# Reshaping a minibinder against a DnaA C-terminal domain

A histidine sits at the very start of a helix in the target, a bacterial protein containing the C-terminal domain of the replication initiator DnaA. Its ring offers both a flat face for packing and nitrogens for hydrogen bonding. The binder is a helical minibinder of 82 residues. All structures here are models of the two proteins together, and every binding outcome is predicted from them rather than measured.

Target: MPAIALKSRVGAYAIPGIIKDNSVMGIKLKVAELTGVGELIDVKLRDRHIVEARQIAMYISKQCTKASLAKIGLTCGGKDHATVLHACKTVSNLLETDVEYRKKYREVFEYYDLGVPVKRLRKFIDE

Starting binder: QFNGYSKEELKEIIKEILKKYVPEDEYEYYKEILFISIDFEVDFEESIRDLESELESEEDEEKKRGYRMLILLLREVLKEMQ

Co-folded model of the target and the binder:
Amino acid sequence: MPAIALKSRVGAYAIPGIIKDNSVMGIKLKVAELTGVGELIDVKLRDRHIVEARQIAMYISKQCTKASLAKIGLTCGGKDHATVLHACKTVSNLLETDVEYRKKYREVFEYYDLGVPVKRLRKFIDE
Amino acid sequence: QFNGYSKEELKEIIKEILKKYVPEDEYEYYKEILFISIDFEVDFEESIRDLESELESEEDEEKKRGYRMLILLLREVLKEMQ
């Protein structure tokens, strides 16, 4: 059934340390899975949902790996350095300001522990 | 990483660097790239090394020109941070 429940079955890369597959490629594929775009994440389409998934993959790669912007762009659709920076800004802005965006993509951001700090920060500010 | 400069101070420095090196019609394009790089605390030395490597293997002259400009700009900002 879901490949998510069997991520350890990509086991050729799980040795040693399961988190070793937090590569840009691993993140792209997981984002494609959790957003439902699948193989379309690599297709140069201007569909909003596909564009959003690619941008999320770039953002999460920037936040969760030490890969250069060039490496992230190459892996996430052959995009250049500037496109990755703009994607990061776009995702960051939407996470901050757009409730429906946060609801739509909660699962993928929580998978990478990127959704939790917003709730915690809001609490501290309100106190 | 910012060597005592605030992000806002660096952005003002960046504006001066852009006026010096970047054609008027490309100013906003490079300003946005550098401002985002500051906001996301991108490692400028790593970016320069990666861009230099990509420049060496790139055959498209328009892309090469963009890489050269970005490398120049990042180097100028690094000089101000040292």

That histidine is the target's H81. At the start, the binder's second helix lies along the target's A82, L85, H86 and K89, while its third helix meets the target's S68, A70 and H81. Each variant is made from the incumbent, the best design so far, and compared with it. Replacements always refer to the binder.

## E32S+I36L

In the binder's second helix, E32 rests against the target's H86, and I36 against its L85, H86 and K89. The variant is predicted to bind more weakly and is dropped. It has no reliable placement on the target, so new contacts cannot be read. Shortening one side chain and rebranching the other may loosen the fit around H86, but their effects cannot be separated.

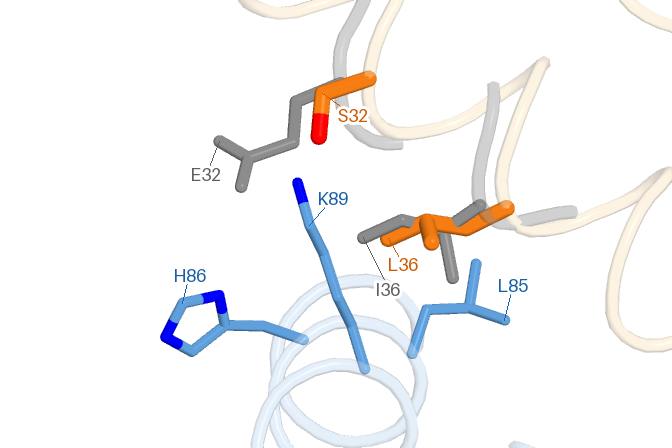
E32S+I36L beside the target's L85, H86 and K89, with old side chains in gray, new ones in orange and target residues in blue. Dashes in these pictures mark polar contacts in a single prediction; the description keeps to bonds found in a majority of the models.

## S47G

S47, in the binder's third helix, only grazes the target's H81. With glycine there, the design underperforms in silico, and its docking is uncertain. Glycine removes a hydroxyl and frees the backbone, which this particular design may tolerate poorly, though no contacts are available to show it.

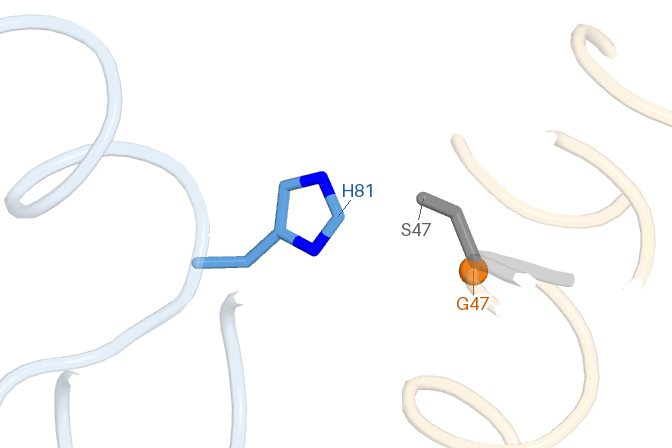
S47G and the target's H81.

## S37N+L51M

The binder's S37 brushes the target's L85, and its L51 leans on the target's H81. The modelled interaction gets weaker, with no trustworthy arrangement of the complex. Both side chains grow longer, and either could disturb the fit. The starting design stays.

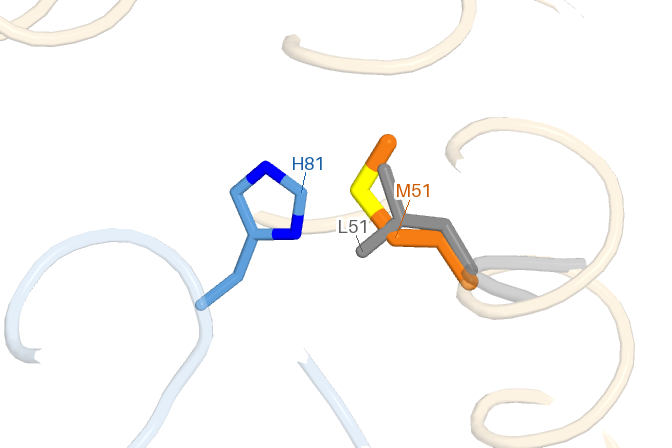
L51M near the target's H81, with the variant laid onto the earlier design's pose.

## Y29M+I33V

Both binder residues face the target's A82, Y29 marginally and I33 more closely. This pair is predicted to bind more weakly, again without a dependable position on the target. Both replacements remove bulk, but nothing shows which matters or why.

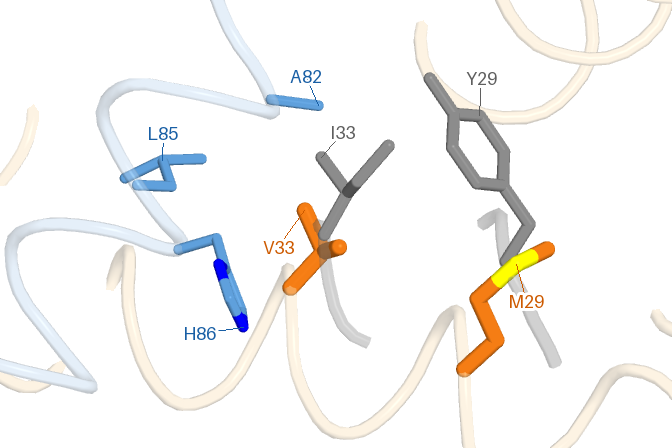
Y29M+I33V with the target's A82, L85 and H86.

## D50T

The binder's D50 hydrogen-bonds to the target's S68 and lies against its A70. Threonine underperforms in silico and leaves the binding geometry unresolved. A plausible reason is that its hydroxyl has neither the reach nor the charge of the carboxylate. Aspartate is kept.

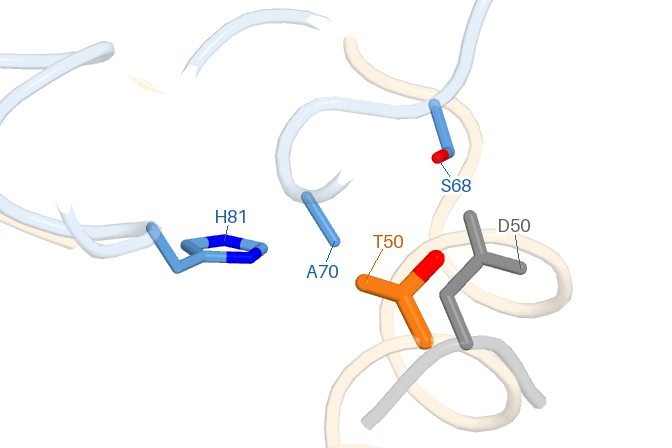
D50T with the target's S68, A70 and H81.

## L51I

Here the binder's L51, which leans on the target's H81, becomes its isomer. The variant is predicted to bind much more tightly and becomes the incumbent.

I51 still sits against H81, and the new contacts belong to its neighbors. The binder's S47 gains a hydrogen bond to H81, and its D50 gains bonds to the target backbone at L69 and A70. Moving the branch point to the beta carbon probably lets the third helix seat itself with these polar groups in register.

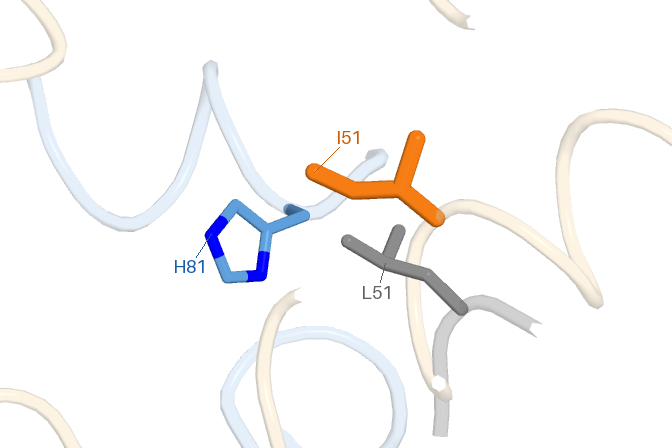
L51I against the target's H81.

## I51M

The binder's I51, lying against the target's H81, now gives way to an unbranched, flexible side chain. The modelled interaction gets far weaker, so isoleucine stays.

M51 scarcely reaches H81. The bond from the binder's S47 to H81 disappears, as do those from its D50 to the target backbone. A new bond from the binder's F40 backbone to the target's K62 does not compensate. Hydrophobicity alone seems insufficient here, and shape appears to count.

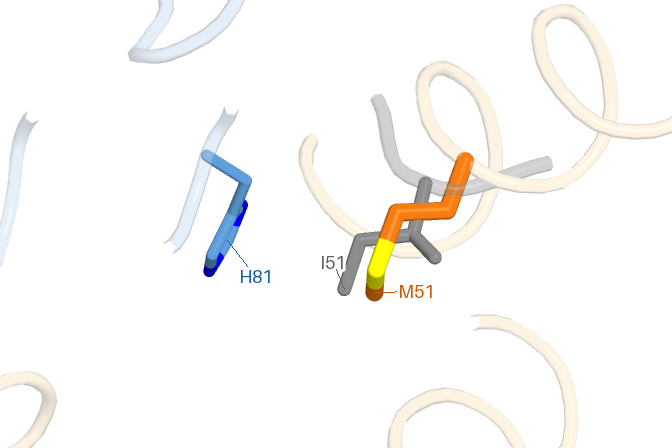
I51M and the target's H81.

## L74Y

L74, in the binder's fourth helix, has no consistent contact with the target. Tyrosine outperforms it in silico and joins I51 in the incumbent.

Y74 makes light contact with the target's H81 and L85, while the binder's D50 loses a hydrogen bond to H81. The longer aromatic side chain may help cover the histidine, although such light contacts explain the gain only in part.

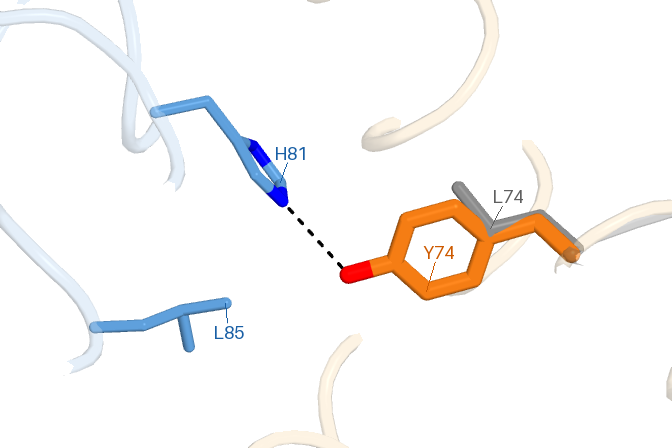
L74Y with the target's H81 and L85.

## E61P

The binder's E61, in the fourth helix, lies away from the interface. Predicted binding is essentially unchanged, and the replacement is not kept. P61 makes no lasting target contact either. Proline is probably tolerated because the position is near the helix's start, where backbone NH groups are not needed for helical bonds.

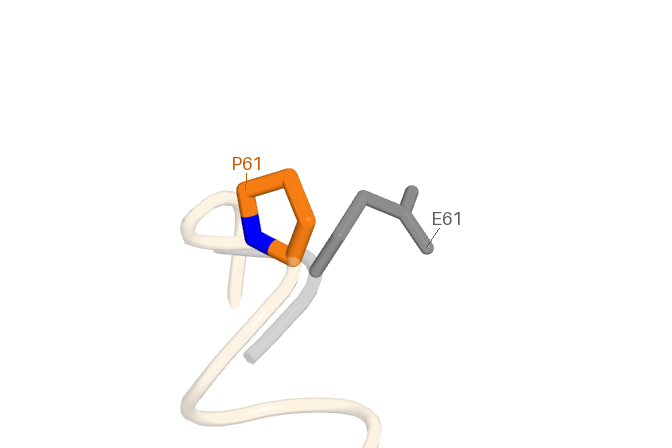
E61P, with no target residue close enough to draw.

## S37N

This time the binder's S37, which brushes the target's L85, is replaced alone. The variant is predicted to bind far more weakly and is discarded. No credible docked arrangement emerges. The larger polar amide may crowd a tight space beside the leucine. It could also have contributed to the S37N+L51M result.

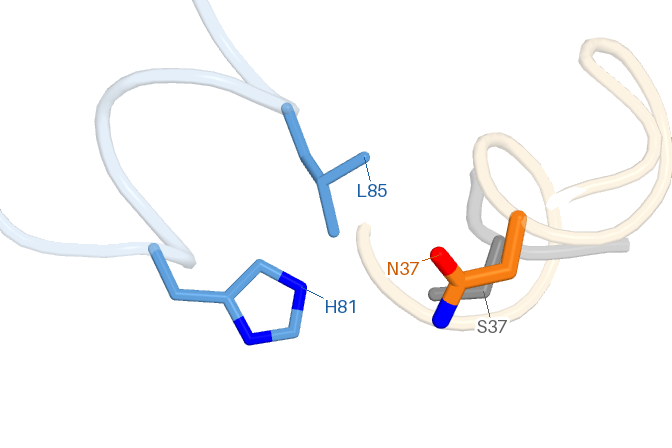
S37N with the target's H81 and L85.

## S37A

The same serine, at the edge of the target's L85, now loses its hydroxyl. The design performs about equally in silico, and the incumbent stands. A37 keeps the same faint contact. Together with the asparagine result, this suggests that small size matters more here than hydrogen bonding.

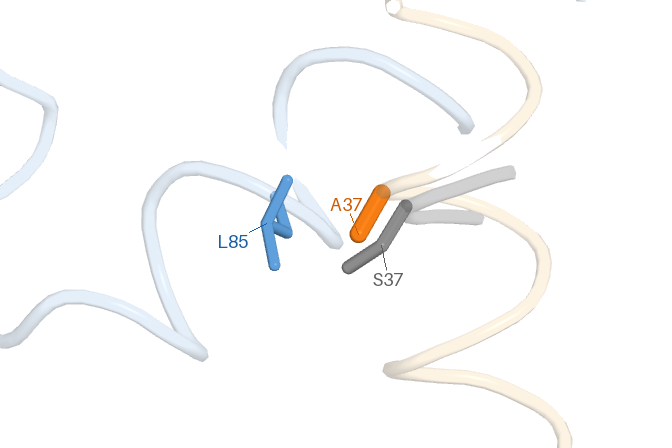
S37A beside the target's L85.

## Y5F

Y5 lies in a loop of the binder and has no steady partner on the target. The modelled interaction stays about the same, so tyrosine remains. F5 also stays clear of the target, and the hydroxyl appears dispensable.

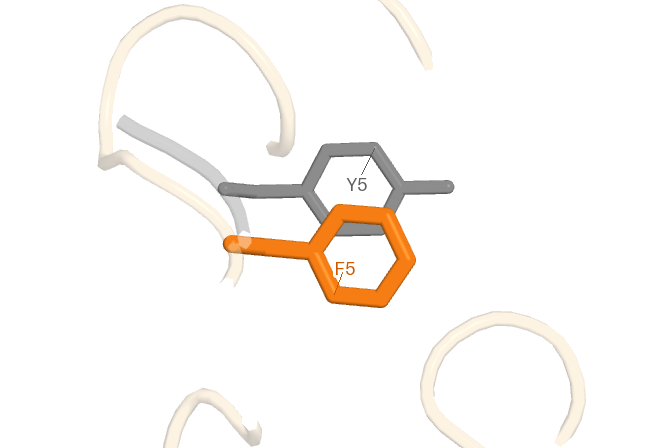
Y5F, with no target residue near enough to show.

## L18A+S47G

L18, in the binder's first helix, is off the interface, while S47 in this incumbent sits against the target's H81. The pair is predicted to bind more tightly, and both replacements are carried forward.

A18 remains out of contact, and G47 only skims H81. The binder's D50 regains its hydrogen bond to H81, its F40 settles against the target's Y59, and a close like-charge approach between its E54 and the target's D80 disappears. Contacts from the binder's I33 to the target's A82, and from V42 to L69, are lost.

The binder may be shifting slightly on the site. Since S47G alone underperformed in silico in the starting design, any benefit from it would depend on I51, Y74 or A18. Neither replacement can claim the credit alone.

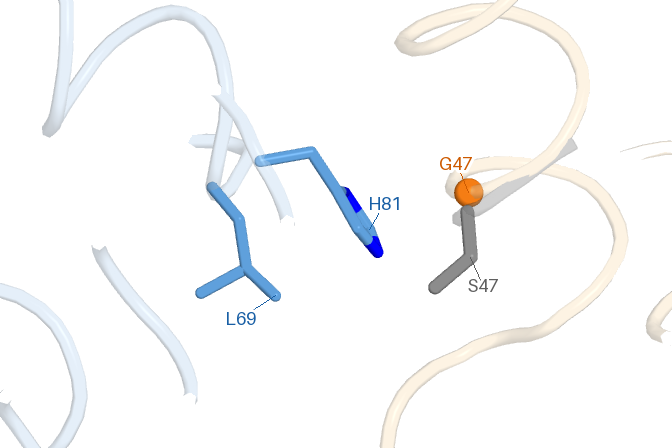
S47G with the target's L69 and H81.

## E26D+D60S

E26 and D60 occupy binder loops that do not engage the target. Computed binding holds level, and the pair is set aside. Neither new residue finds a target contact, so side-chain length and charge seem to matter little at these spots.

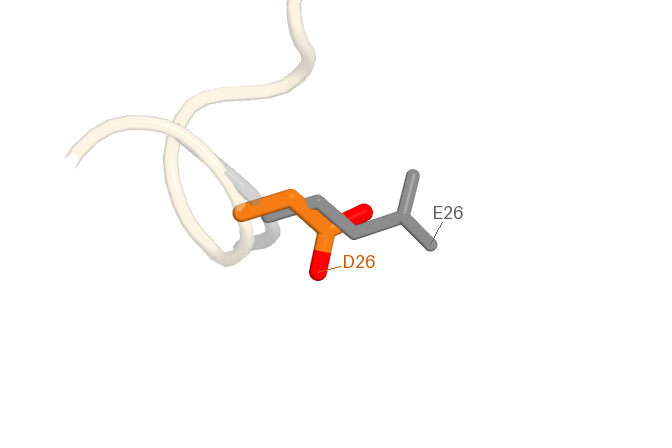
E26D, with no target residue within drawing range.

## S37A

The binder's S37, still just touching the target's L85, becomes alanine in the current incumbent. The modelled interaction is no stronger or weaker to speak of, and serine stays. A37 keeps the light touch, and the binder's D50 adds packing against the target's H81 without evident benefit.

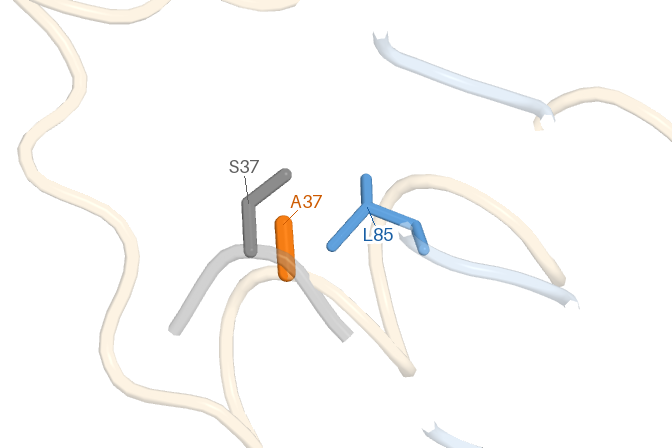
S37A and the target's L85.

## D25E

D25 is another binder loop residue without a regular target contact. The variant matches the incumbent in silico and is not adopted. E25 keeps the charge and adds a methylene, but still has no partner on the target.

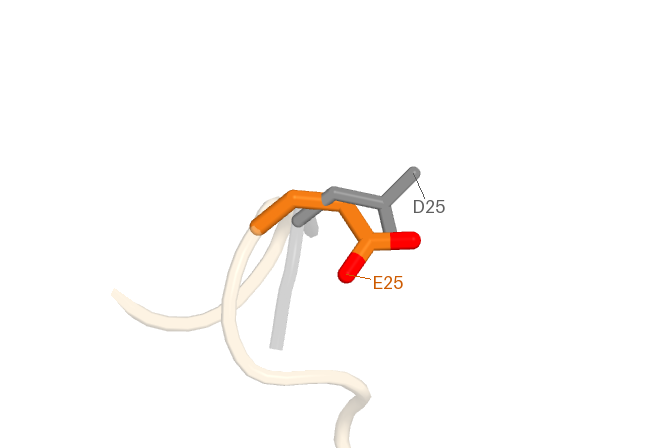
D25E, with no target residue close enough to appear.

## I51V

The binder's I51, against the target's H81, is trimmed by one carbon. Valine is predicted to bind about as tightly, so isoleucine remains.

V51 maintains the H81 contact. The binder's V42 and D50 gain packing against the target's L69 and H81 respectively, while its E54 again approaches the like-charged target D80. Valine and isoleucine share a beta branch that leucine and methionine lack, which supports branching as the useful feature.

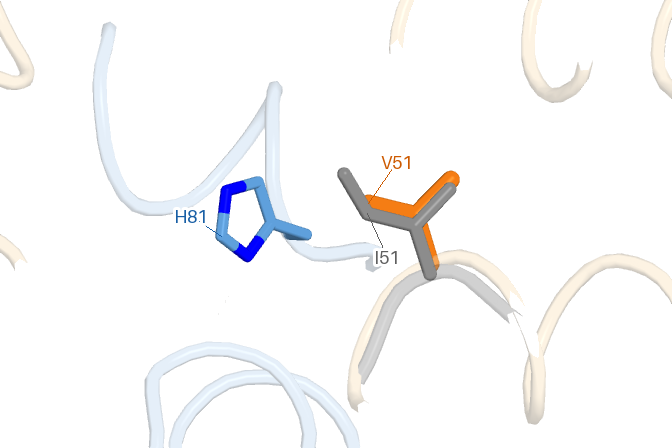
I51V against the target's H81.

## E61P

The binder's E61, still remote from the target, becomes proline in this later background. Again the modelled interaction hardly changes, and glutamate stays. P61 touches nothing on the target. The binder's I36 loses its contact with the target's H86 at no apparent cost.

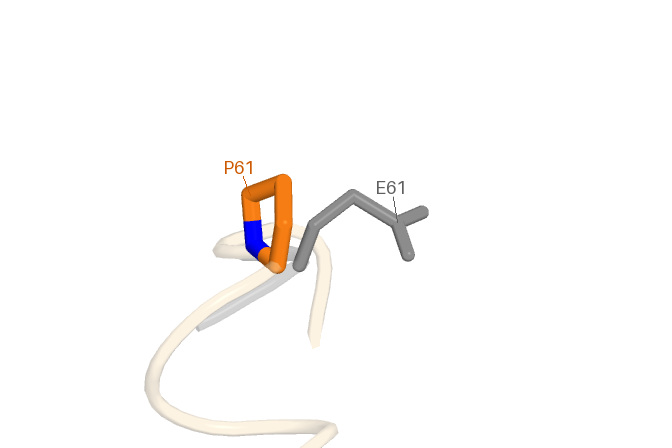
E61P, with no target residue near enough to include.

## E54Y+Y67R

The binder's E54 lies against the target's D80 and H81 and hydrogen-bonds to the H81 backbone. The binder's Y67 both touches and hydrogen-bonds to D80. The variant is predicted to bind much more weakly and is rejected.

Y54 turns to the target's A70, contacting it and bonding to its backbone. R67 hardly meets D80, despite the opposite charge. The binder's D50 loses its bonds to the target's H81 and L69 backbone. New packing from the binder's V42 and L70, onto the target's L69 and H81 respectively, does not make up for this. The polar network around H81 probably comes apart, though the damage cannot be assigned to one replacement.

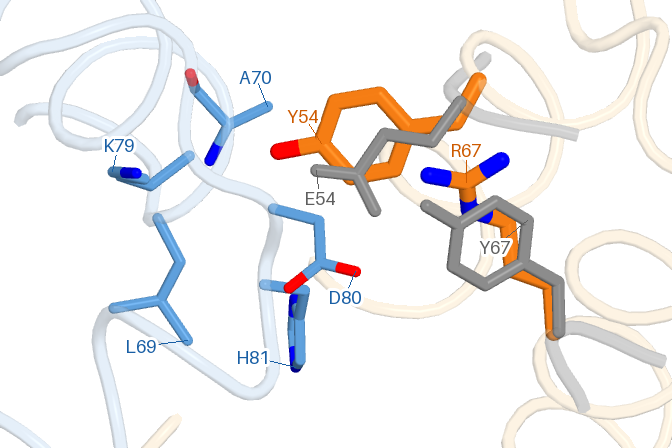
E54Y+Y67R with the target's L69, A70, K79, D80 and H81.

## The final design

The best design overall carries L18A+S47G+L51I+L74Y. It is predicted to bind far more tightly than the starting design, and its interface is modelled with confidence. In this model the binder's Y74 both packs against and hydrogen-bonds to the target's H81.

Final binder: QFNGYSKEELKEIIKEIAKKYVPEDEYEYYKEILFISIDFEVDFEEGIRDIESELESEEDEEKKRGYRMLILLYREVLKEMQ

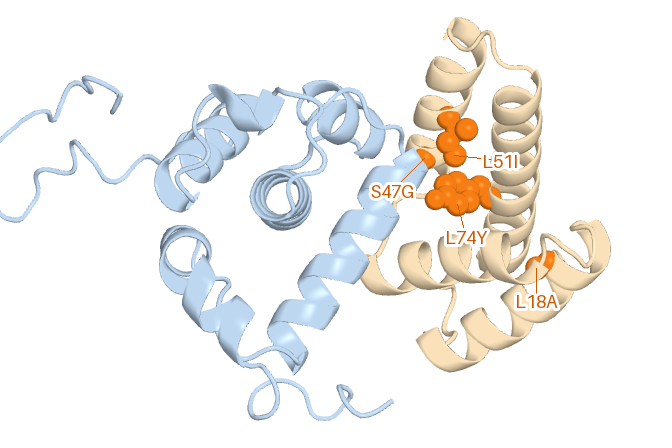
The whole final complex, with the target in pale blue, the binder in pale orange and side chains that differ from the start as orange spheres.

## What this target wants

The predictions favor a binder that surrounds the target's H81 with both packing and hydrogen bonds. Binder position 51 wants a beta-branched hydrophobe, isoleucine or valine, and position 74 does better with tyrosine than leucine. Aspartate at 50 ties H81 to the target's S68 and the backbone of L69 and A70. The binder's E54 bonds to the H81 backbone and its Y67 to the target's D80, although these were only tested together.

The second helix supplies the other patch. The binder's I36 lies across the target's L85, H86 and K89, its D39 forms a salt bridge with K89, and its F40 meets the target's Y59, K62, C88 and K89. Hydrophobic, acidic and aromatic side chains appear to suit these respective positions, but D39 and F40 were never varied. Position 37 favors a small residue, serine or alanine.

The models argue against methionine at 51, asparagine at 37, threonine at 50 and E54Y+Y67R. Glycine at 47 is favored only in company with the other retained replacements. The changes tried at binder positions 5, 25, 26, 60 and 61 leave predicted binding much as it was.